# Tuning a nanobody against a Massilia XRE regulator

The starting design was a nanobody modelled against a largely helical face of an XRE family transcriptional regulator from Massilia. Every structure here, and every gain, loss or tie, was computed rather than measured.

Target: MSTTTTDRKFVTIDVNNPAYNVGELLDTVMAKLAVKNDAALSRELGVSPTIVSNIRNVKVALSAAMMIRIHDVADMSITTIRSFLIAPPK

Starting nanobody: EVQLVESGGGLVQPGRSLTLSCAASGSISSNTLMGWYRQAPGKQRELVAAISTIVIIYADSVKGRFTISRDNAKNSIYLQMNSLRPEDTALYYCARGSGSKGGSFYWGQGTQVTVSS

A model of the two together, with the target as the first chain:
């Protein structure tokens, strides 16, 4: 469901939206963690390389759990993480 | 094929300034993360600064002295390096994120910056 509903507690992610730039998010996390590829990124995030690959290739949407993990590991605010994934406010 | 070409390196005295440039060939989205890394002899390559439309990142060691900028019309990024110190001596590499493909950074050949009396 593609929607820009209320941003109170949860955000509905539309992976088909042109503003969904999960690859750029992952590249940014890699830069902050000083790692050079998805294999190293998966080790820093404590997840399998398959999980990172599926997210980058948009085989699955970035989950809320993964957003929290990125927030904790890469010291990125949830607002900044969401900026890669949803359209900016009007 | 995307290529990254760095320029602007050189030998300078401590306290002086240099501007590095990196031009990318091919089409690069304005959302693509681009940045500068450096590697001194015997050390690992480290992040210096990175920029996209959403974030600007600096290594703690360069905050306040270096400024990264981007000119999307020229597919270029720049690194203004002020108040240079001998510890800034390194080979400086331009880097580009892969975005939705690959999952590895693309690298230029590097430009040498040497800060010495």
């Amino acid at each position: 469901m593609s929607t820009t509903t209320t941003d109170r507690k949860f955000v509905t992610i539309d992976v088909n939206n042109p503003a969904y730039n999960v690859g750029e998010l992952l590249d940014t996390v890699m830069a902050k963690l000083a790692v050079k590829n998805d294999a190293a990124l998966s080790r820093e995030l404590g997840v399998s390389p398959t999980i990172v690959s599926n997210i980058r290739n948009v085989k699955v949407a970035l989950s809320a759990a993964m957003m929290i993990r990125i927030h904790d590991v890469a010291d990125m605010s949830i607002t900044t993480i969401r900026s890669f994934l949803i359209a900016p406010p009007k | 094929e995307v290529q990254l070409v760095e320029s602007g390196g050189g030998l300078v005295q401590p306290g002086r300034s240099l501007t590095l440039s990196c031009a990318a060939s091919g089409s690069i989205s304005s959302n693509t993360l681009m940045g500068w890394y450096r590697q001194a002899p015997g050390k690992q390559r480290e992040l210096v600064a990175a920029i996209s439309t959403i974030v600007i990142i600096y290594a703690d060691s360069v905050k306040g002295r270096f400024t990264i900028s981007r000119d999307n019309a020229k597919n270029s990024i720049y690194l203004q390096m002020n108040s240079l110190r001998p510890e800034d001596t390194a080979l400086y590499y331009c880097a580009r994120g892969s975005g939705s493909k690959g999952g590895s950074f693309y690298w230029g050949q590097g430009t040498q910056v040497t800060v010495s009396s």

Numbering runs sequentially along each chain, without an antibody scheme. In CDR1, Asn31 and Leu33 rested against target Glu24 and Asp27. In CDR2, Ile54 and Val55 covered target Phe84, while Ile57 met target Lys32. CDR3 hydrogen-bonded to target Asp27 and Arg56 through Ser98 and Gly99, and to target Asp38 through Gly103, while Phe105 lay across target Asp27, Met30 and Ala31. Framework Arg45 and Trp107 touched target Lys36.

Each mutant was built from and compared with the reference, the best design so far.

## 1. Ile57Leu

Once Ile57Leu was made, the predicted interaction stayed about as strong as in the reference. Both side chains leaned on target Lys32, suggesting that either hydrophobic shape suited its long carbon chain. Ile57 stayed.

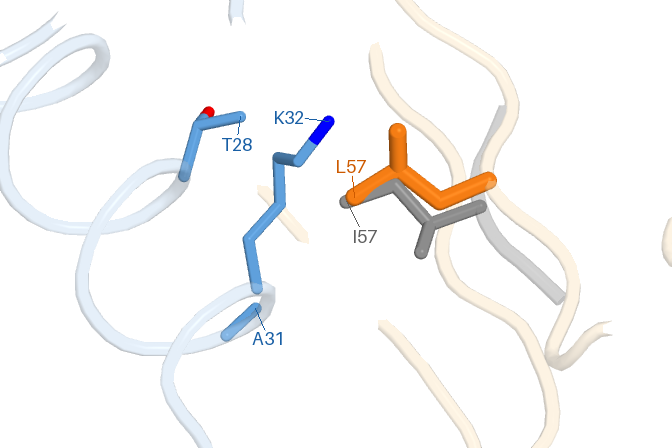
Ile57Leu, with the old side chain gray, the new one orange, and target Thr28, Ala31 and Lys32 blue. In every panel, a dashed line is a polar contact in that particular model; the text counts only contacts that most of the models share.

## 2. Gly97Val + Ser98Glu + Ser100Gln

The sequence containing Gly97Val + Ser98Glu + Ser100Gln was predicted to bind more loosely. Val97 pressed against target Asp27, but Glu98 lost serine's hydrogen bonds to target Asp27 and Arg56, and Gln100 found no lasting partner. Added bulk or negative charge near the aspartate may have displaced the loop.

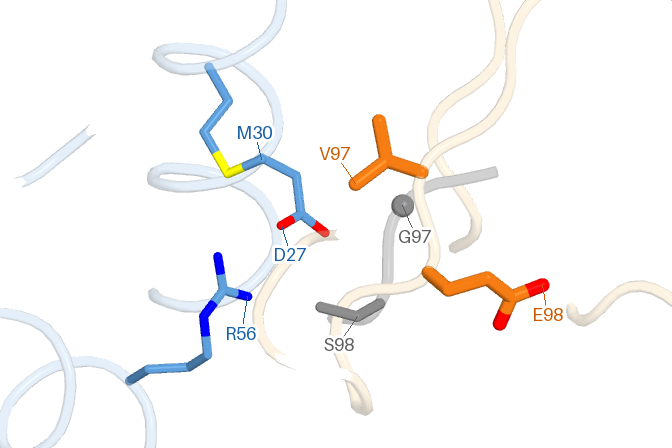
Gly97Val and Ser98Glu beside target Asp27, Met30 and Arg56.

## 3. Thr53Ser

When Thr53Ser was introduced, predicted binding improved, and this mutant became the reference. Neither residue held a steady target contact from this CDR2 position, and the backbone bonds from Leu33 to target Glu24 and from Phe105 to target Lys36 disappeared. The contacts did not explain the gain.

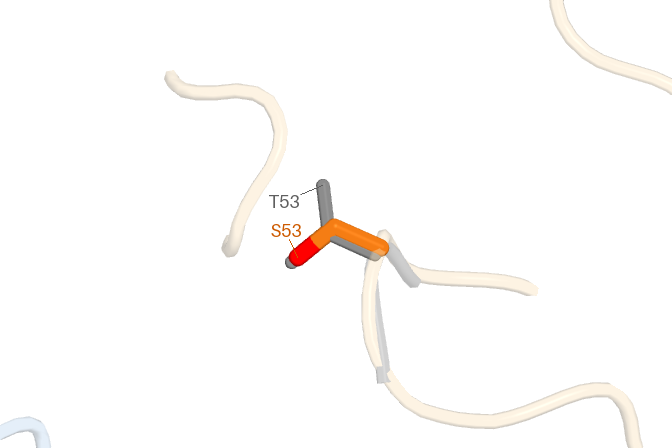
Thr53Ser, with no target residue close enough to draw.

## 4. Asn31Arg

With Asn31Arg in place, the modelled interaction was essentially preserved. Asparagine had only grazed target Asn21 and Glu24, whereas the longer arginine lay against Asn21 and hydrogen-bonded to the backbone of target Ser83. The extra reach brought no clear advantage and was not kept.

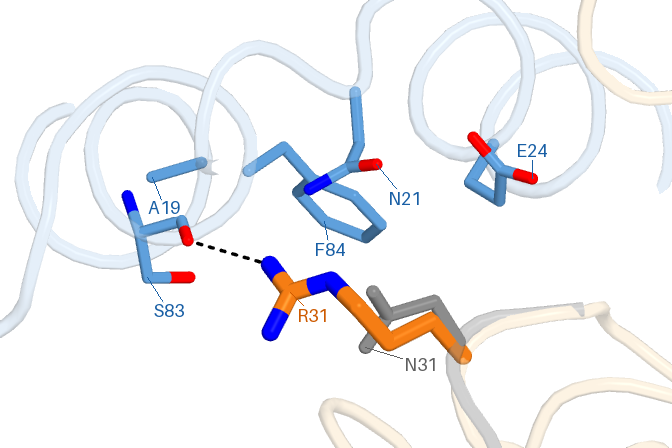
Asn31Arg among target Ala19, Asn21, Glu24, Ser83 and Phe84.

## 5. Thr32Asn + Ser98Arg + Gly103Tyr

The mutant carrying Thr32Asn + Ser98Arg + Gly103Tyr was expected to bind less tightly. Arg98 kept the backbone bond to target Asp27 but lost the bond to target Arg56, an unlikely partner for another positive charge. Tyr103 added packing against target Asp38 and Ser53, while Asn32 gave up a faint contact with target Glu24.

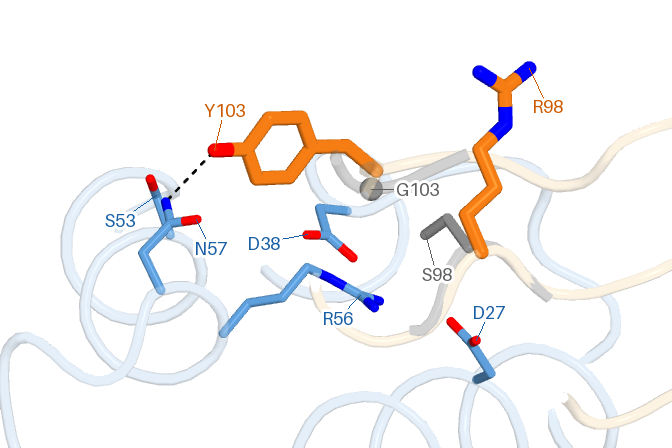
Gly103Tyr and Ser98Arg near target Asp27, Asp38, Ser53 and Arg56.

## 6. Thr32Lys + Ile57His + Gly99Gln

When Thr32Lys + Ile57His + Gly99Gln was introduced, computed binding held steady, and the reference stood. The new lysine made a backbone hydrogen bond to target Glu24, and His57 still met target Lys32. Gln99 lost glycine's bonds to target Asp27 and Arg56, so gains in CDR1 may have offset losses in CDR3.

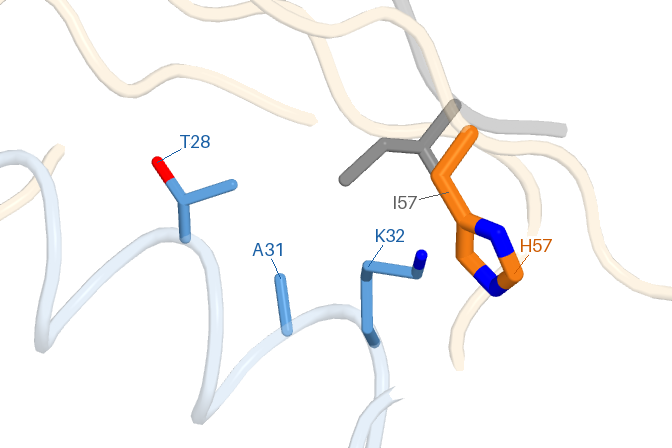
Ile57His beside target Thr28, Ala31 and Lys32.

## 7. Leu33Ile + Gly99Ala + Gly103Asp

Once Leu33Ile + Gly99Ala + Gly103Asp was made, the predicted interaction was severely undermined. Ile33 touched target Thr28 as well as Asp27, but Ala99 lost the backbone bonds to target Asp27 and Arg56. Asp103 sat against target Asn37 and Asp38 without glycine's backbone bond, bringing together acids that may have repelled each other.

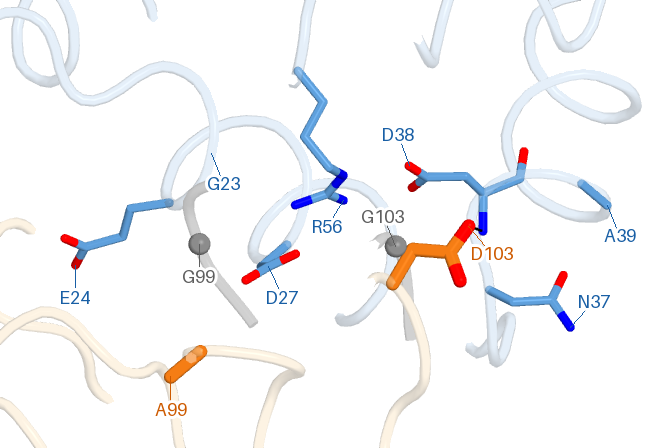
Gly103Asp and Gly99Ala near target Asp27, Asn37, Asp38 and Arg56.

## 8. Ile54Leu + Gly97His + Gly99Tyr

The sequence containing Ile54Leu + Gly97His + Gly99Tyr was predicted to bind far more loosely. Leu54 stayed on target Phe84 but traded Ser83 for Asn21 and Glu24. His97 met target Asp27 and Met30, and Tyr99 met target Gly23. CDR3's backbone bonds to target Asp27 and Asp38 vanished, perhaps because the rings crowded the loop.

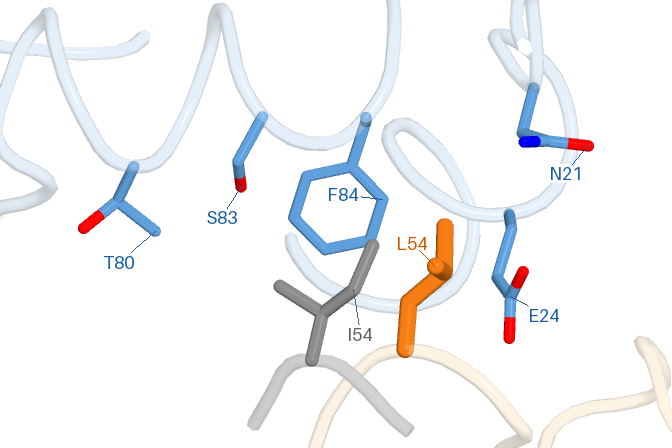
Ile54Leu among target Asn21, Glu24, Ser83 and Phe84.

## 9. Ser100Gly

When Ser100Gly was introduced, modelled binding stayed level, so Ser100 remained. Both residues merely brushed target Gly23, Arg56 and Asn57, suggesting that this CDR3 hydroxyl contributed little.

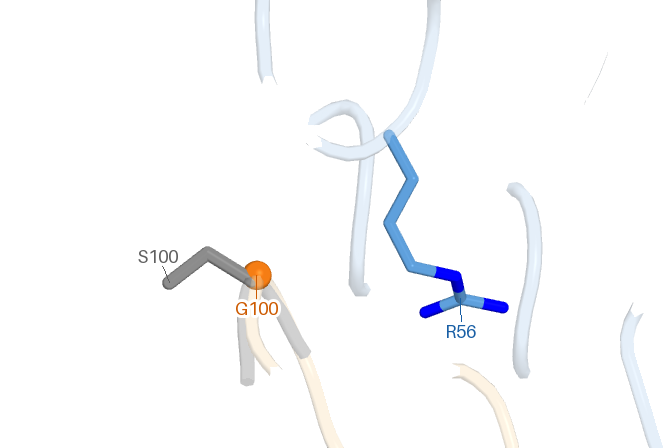
Ser100Gly beside target Arg56.

## 10. Ile54Gly + Gly97Ser + Ser98Gly

With Ile54Gly + Gly97Ser + Ser98Gly in place, the computed interaction was greatly weakened. Gly54 hydrogen-bonded to target Glu24 but had no side chain to cover Ser83 and Phe84. Ser97 bonded to target Asp27, while Gly98 let go of both Asp27 and Arg56. The new polar contacts apparently could not replace what was lost.

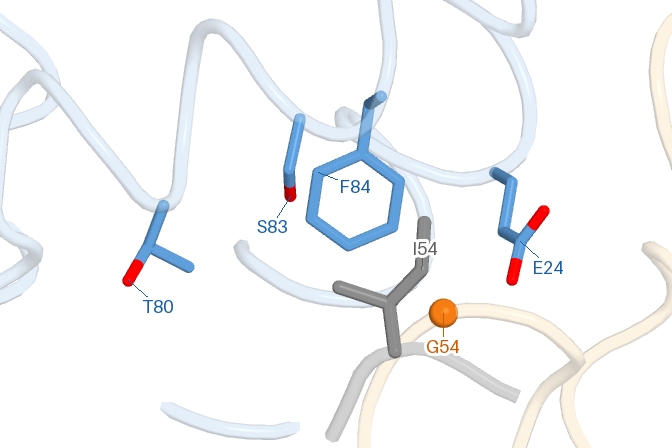
Ile54Gly near target Glu24, Thr80, Ser83 and Phe84.

## 11. Asn31Asp + Gly97Ile + Ser98Asp

The mutant carrying Asn31Asp + Gly97Ile + Ser98Asp was expected to bind much less tightly. Asp31 put a negative charge beside target Glu24, Ile97 pressed against target Asp27 and Ala31, and Asp98 lost serine's hydrogen bonds. Repulsion and crowding were both plausible causes.

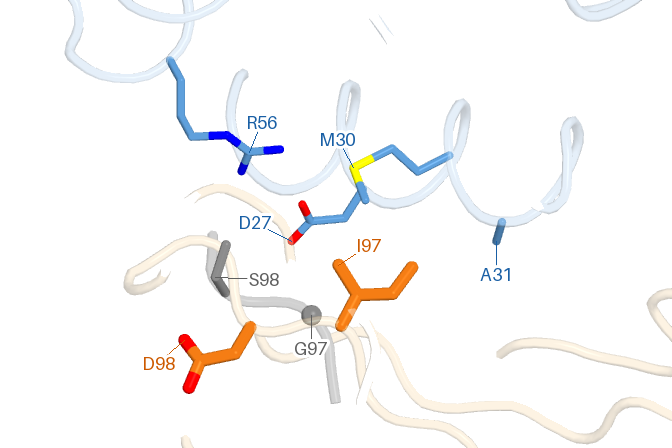
Gly97Ile and Ser98Asp beside target Asp27, Met30, Ala31 and Arg56.

## 12. Gly97Asn + Gly102Ala + Gly103Asp

When Gly97Asn + Gly102Ala + Gly103Asp was introduced, predicted binding declined sharply. Asn97 gained a hydrogen bond to target Asp27, but Ser98 lost its own. The bonds from binder positions 99 and 103 to target Arg56 and Asp38, respectively, also went, and Ala102 made no lasting contact. The loop may have needed glycine's small size or flexibility.

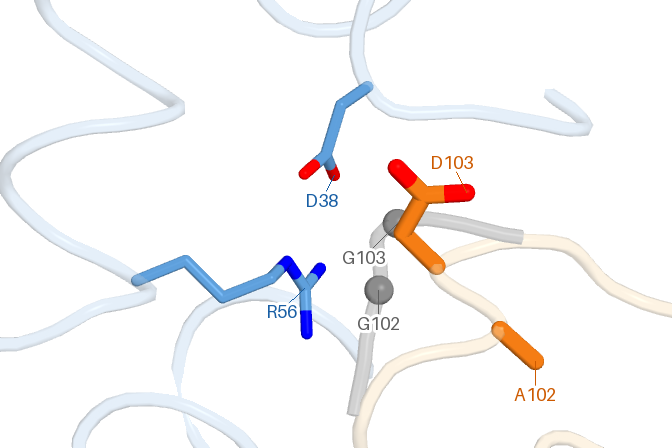
Gly103Asp and Gly102Ala near target Asp38 and Arg56.

## 13. Gly97Val

Once Gly97Val was made alone, the modelled interaction was weakened. Glycine had scarcely reached target Asp27, whereas valine lay against Asp27, Met30 and Ala31. The nanobody shifted, losing the backbone bonds from Ser98 to target Asp27 and from Gly103 to target Asp38. The space beside Gly97 seemed to be clearance that the loop needed.

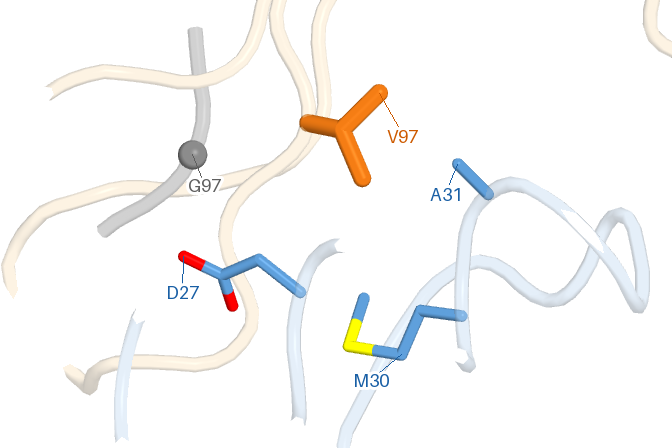
Gly97Val against target Asp27, Met30 and Ala31.

## 14. Leu33Lys

The sequence containing Leu33Lys was predicted to bind far more weakly. Leucine had rested on target Asp27, but the mutant could not be placed reliably, leaving its contacts unknown. Burying a charge here may have been costly, even near an acid.

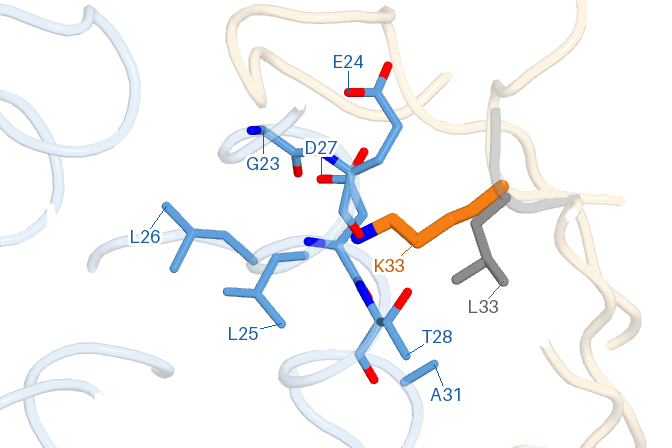
Leu33Lys laid onto the reference pose, near target Glu24, Asp27, Thr28 and Ala31.

## 15. Asn31Met + Leu33Asn + Ser98Met

When Asn31Met + Leu33Asn + Ser98Met was introduced, computed binding fell steeply. Met31 remained peripheral, and Asn33 still touched target Asp27, though with a more polar surface. Met98 kept its backbone bond but lacked a hydroxyl for target Arg56. Either of the last two changes could have been responsible.

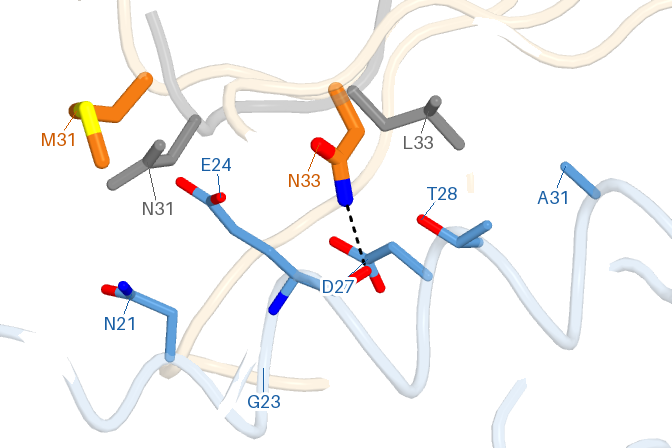
Leu33Asn and Asn31Met near target Asn21, Glu24, Asp27 and Thr28.

## 16. Asn31Lys + Ile54Val + Gly99Gln

With Asn31Lys + Ile54Val + Gly99Gln in place, the predicted interaction was strengthened, making this the reference. Lys31 settled against target Asn21, Val54 retained the packing on target Ser83 and Phe84, and Phe105 regained its backbone bond to target Lys36. Unlike in mutant 6, Gln99 preserved the bonds to target Asp27 and Arg56. No single change could be credited.

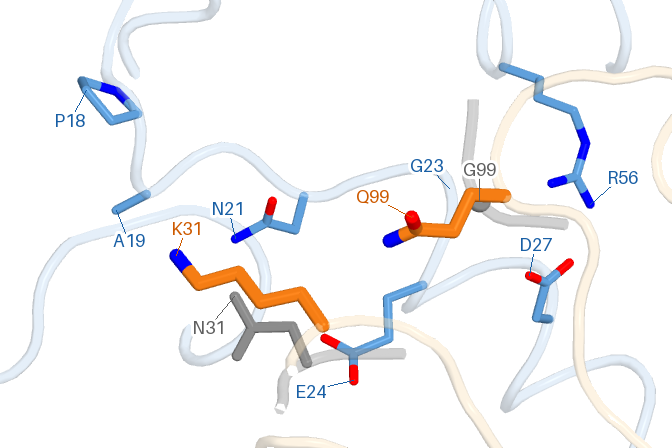
Gly99Gln and Asn31Lys near target Asn21, Glu24, Asp27 and Arg56.

## 17. Lys31Asn + Ser53Ile + Phe105Met

The mutant carrying Lys31Asn + Ser53Ile + Phe105Met was expected to bind much more loosely. Binder Ser53 had come to hydrogen-bond with target Glu24 in the reference, and isoleucine lost those bonds. Asn31 drew back from target Asn21, while Met105 kept target Met30 and Lys36 but missed Asp27 and Ala31. These losses probably added up.

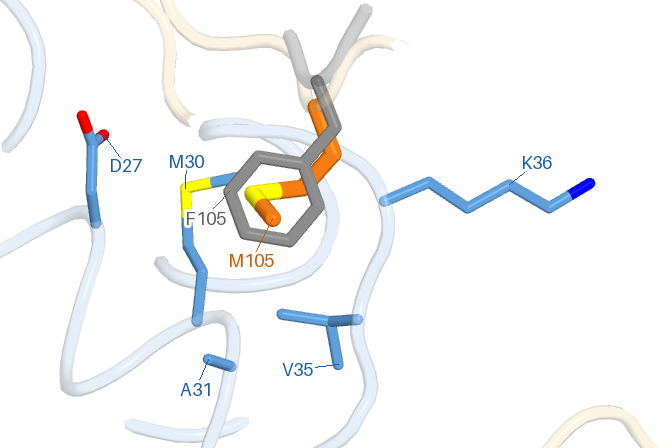
Phe105Met among target Asp27, Met30, Ala31 and Lys36.

## 18. Ser53Arg + Gly103Tyr + Phe105Glu

When Ser53Arg + Gly103Tyr + Phe105Glu was introduced, modelled binding dropped sharply. Arg53 formed a salt bridge with target Glu24, but Tyr103 left target Asp38 for Asp27 and Met30. Glu105 kept none of phenylalanine's contacts, plausibly because a carboxylate fitted poorly on a hydrophobic patch bordered by an acid.

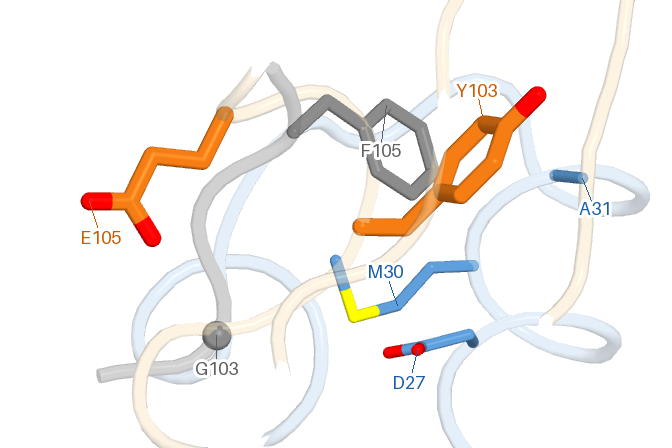
Gly103Tyr and Phe105Glu near target Asp27, Met30 and Ala31, with the old binder laid onto the new pose.

## 19. Ser52Asn + Val54Glu + Gln99Gly

Once Ser52Asn + Val54Glu + Gln99Gly was made, the predicted interaction was strengthened, and the changes were kept. Asn52 and Glu54 stayed against target Phe84 while adding hydrogen bonds to target Thr28 and Ser83, respectively. Gly99 held the same backbone bonds as glutamine. Lys31 reached the backbone of target Ser83, although binder Ser53 released target Glu24. Adding polar contacts while still covering the ring may have helped.

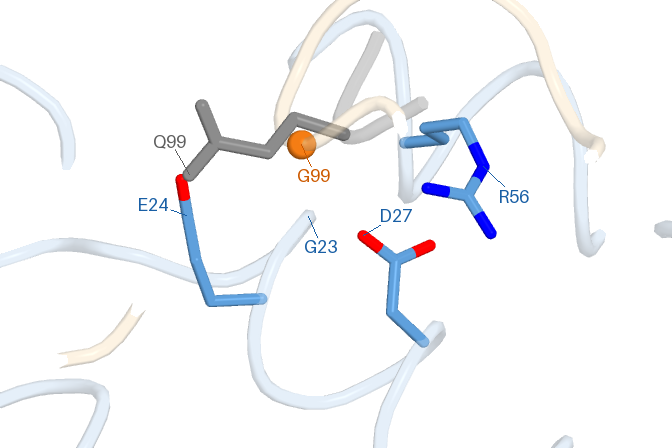
Gln99Gly beside target Gly23, Glu24, Asp27 and Arg56.

## What this target wants

Mutant 19 was the best design overall, with predicted binding far better than the start's and a confidently modelled interface. Its net changes were Asn31Lys + Ser52Asn + Thr53Ser + Ile54Glu.

Final nanobody: EVQLVESGGGLVQPGRSLTLSCAASGSISSKTLMGWYRQAPGKQRELVAAINSEVIIYADSVKGRFTISRDNAKNSIYLQMNSLRPEDTALYYCARGSGSKGGSFYWGQGTQVTVSS

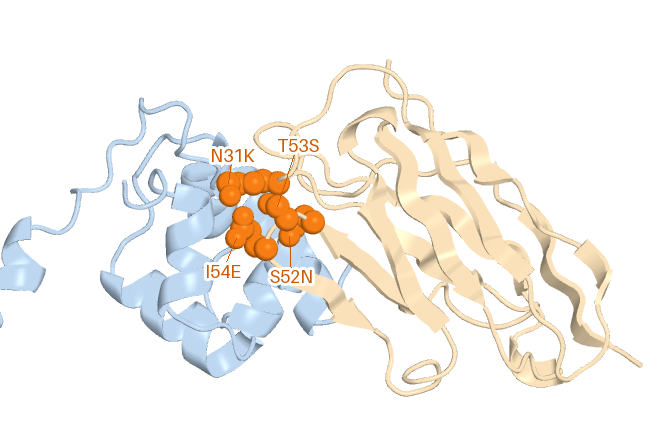
The final complex, with the target pale blue, the binder pale orange and side chains differing from the start as orange spheres.

The predictions favored a compact CDR3 whose backbone could hydrogen-bond to target Asp27, Arg56 and Asp38. That meant glycine at binder positions 97 and 103 and serine at 98. Every mutant replacing any of these fared worse, though only Gly97Val was tested alone. Position 99 accepted glycine or glutamine.

Around that loop, the models preferred hydrophobic Leu33 against target Asp27 and aromatic Phe105 against target Met30 and Lys36. In CDR2 they favored a small serine at 53, with side chains at 52 and 54 that covered target Phe84 and offered hydrogen bonds nearby. A long, positive residue fitted at binder position 31, although arginine alone brought no gain, and positions 57 and 100 tolerated modest changes.

The predictions argued against bulk at binder position 97 and lysine at 33 and, less directly, against glycine at 54 or acids at 31, 98, 103 and 105. New side-chain contacts generally failed to pay off when they cost CDR3 its backbone hydrogen bonds.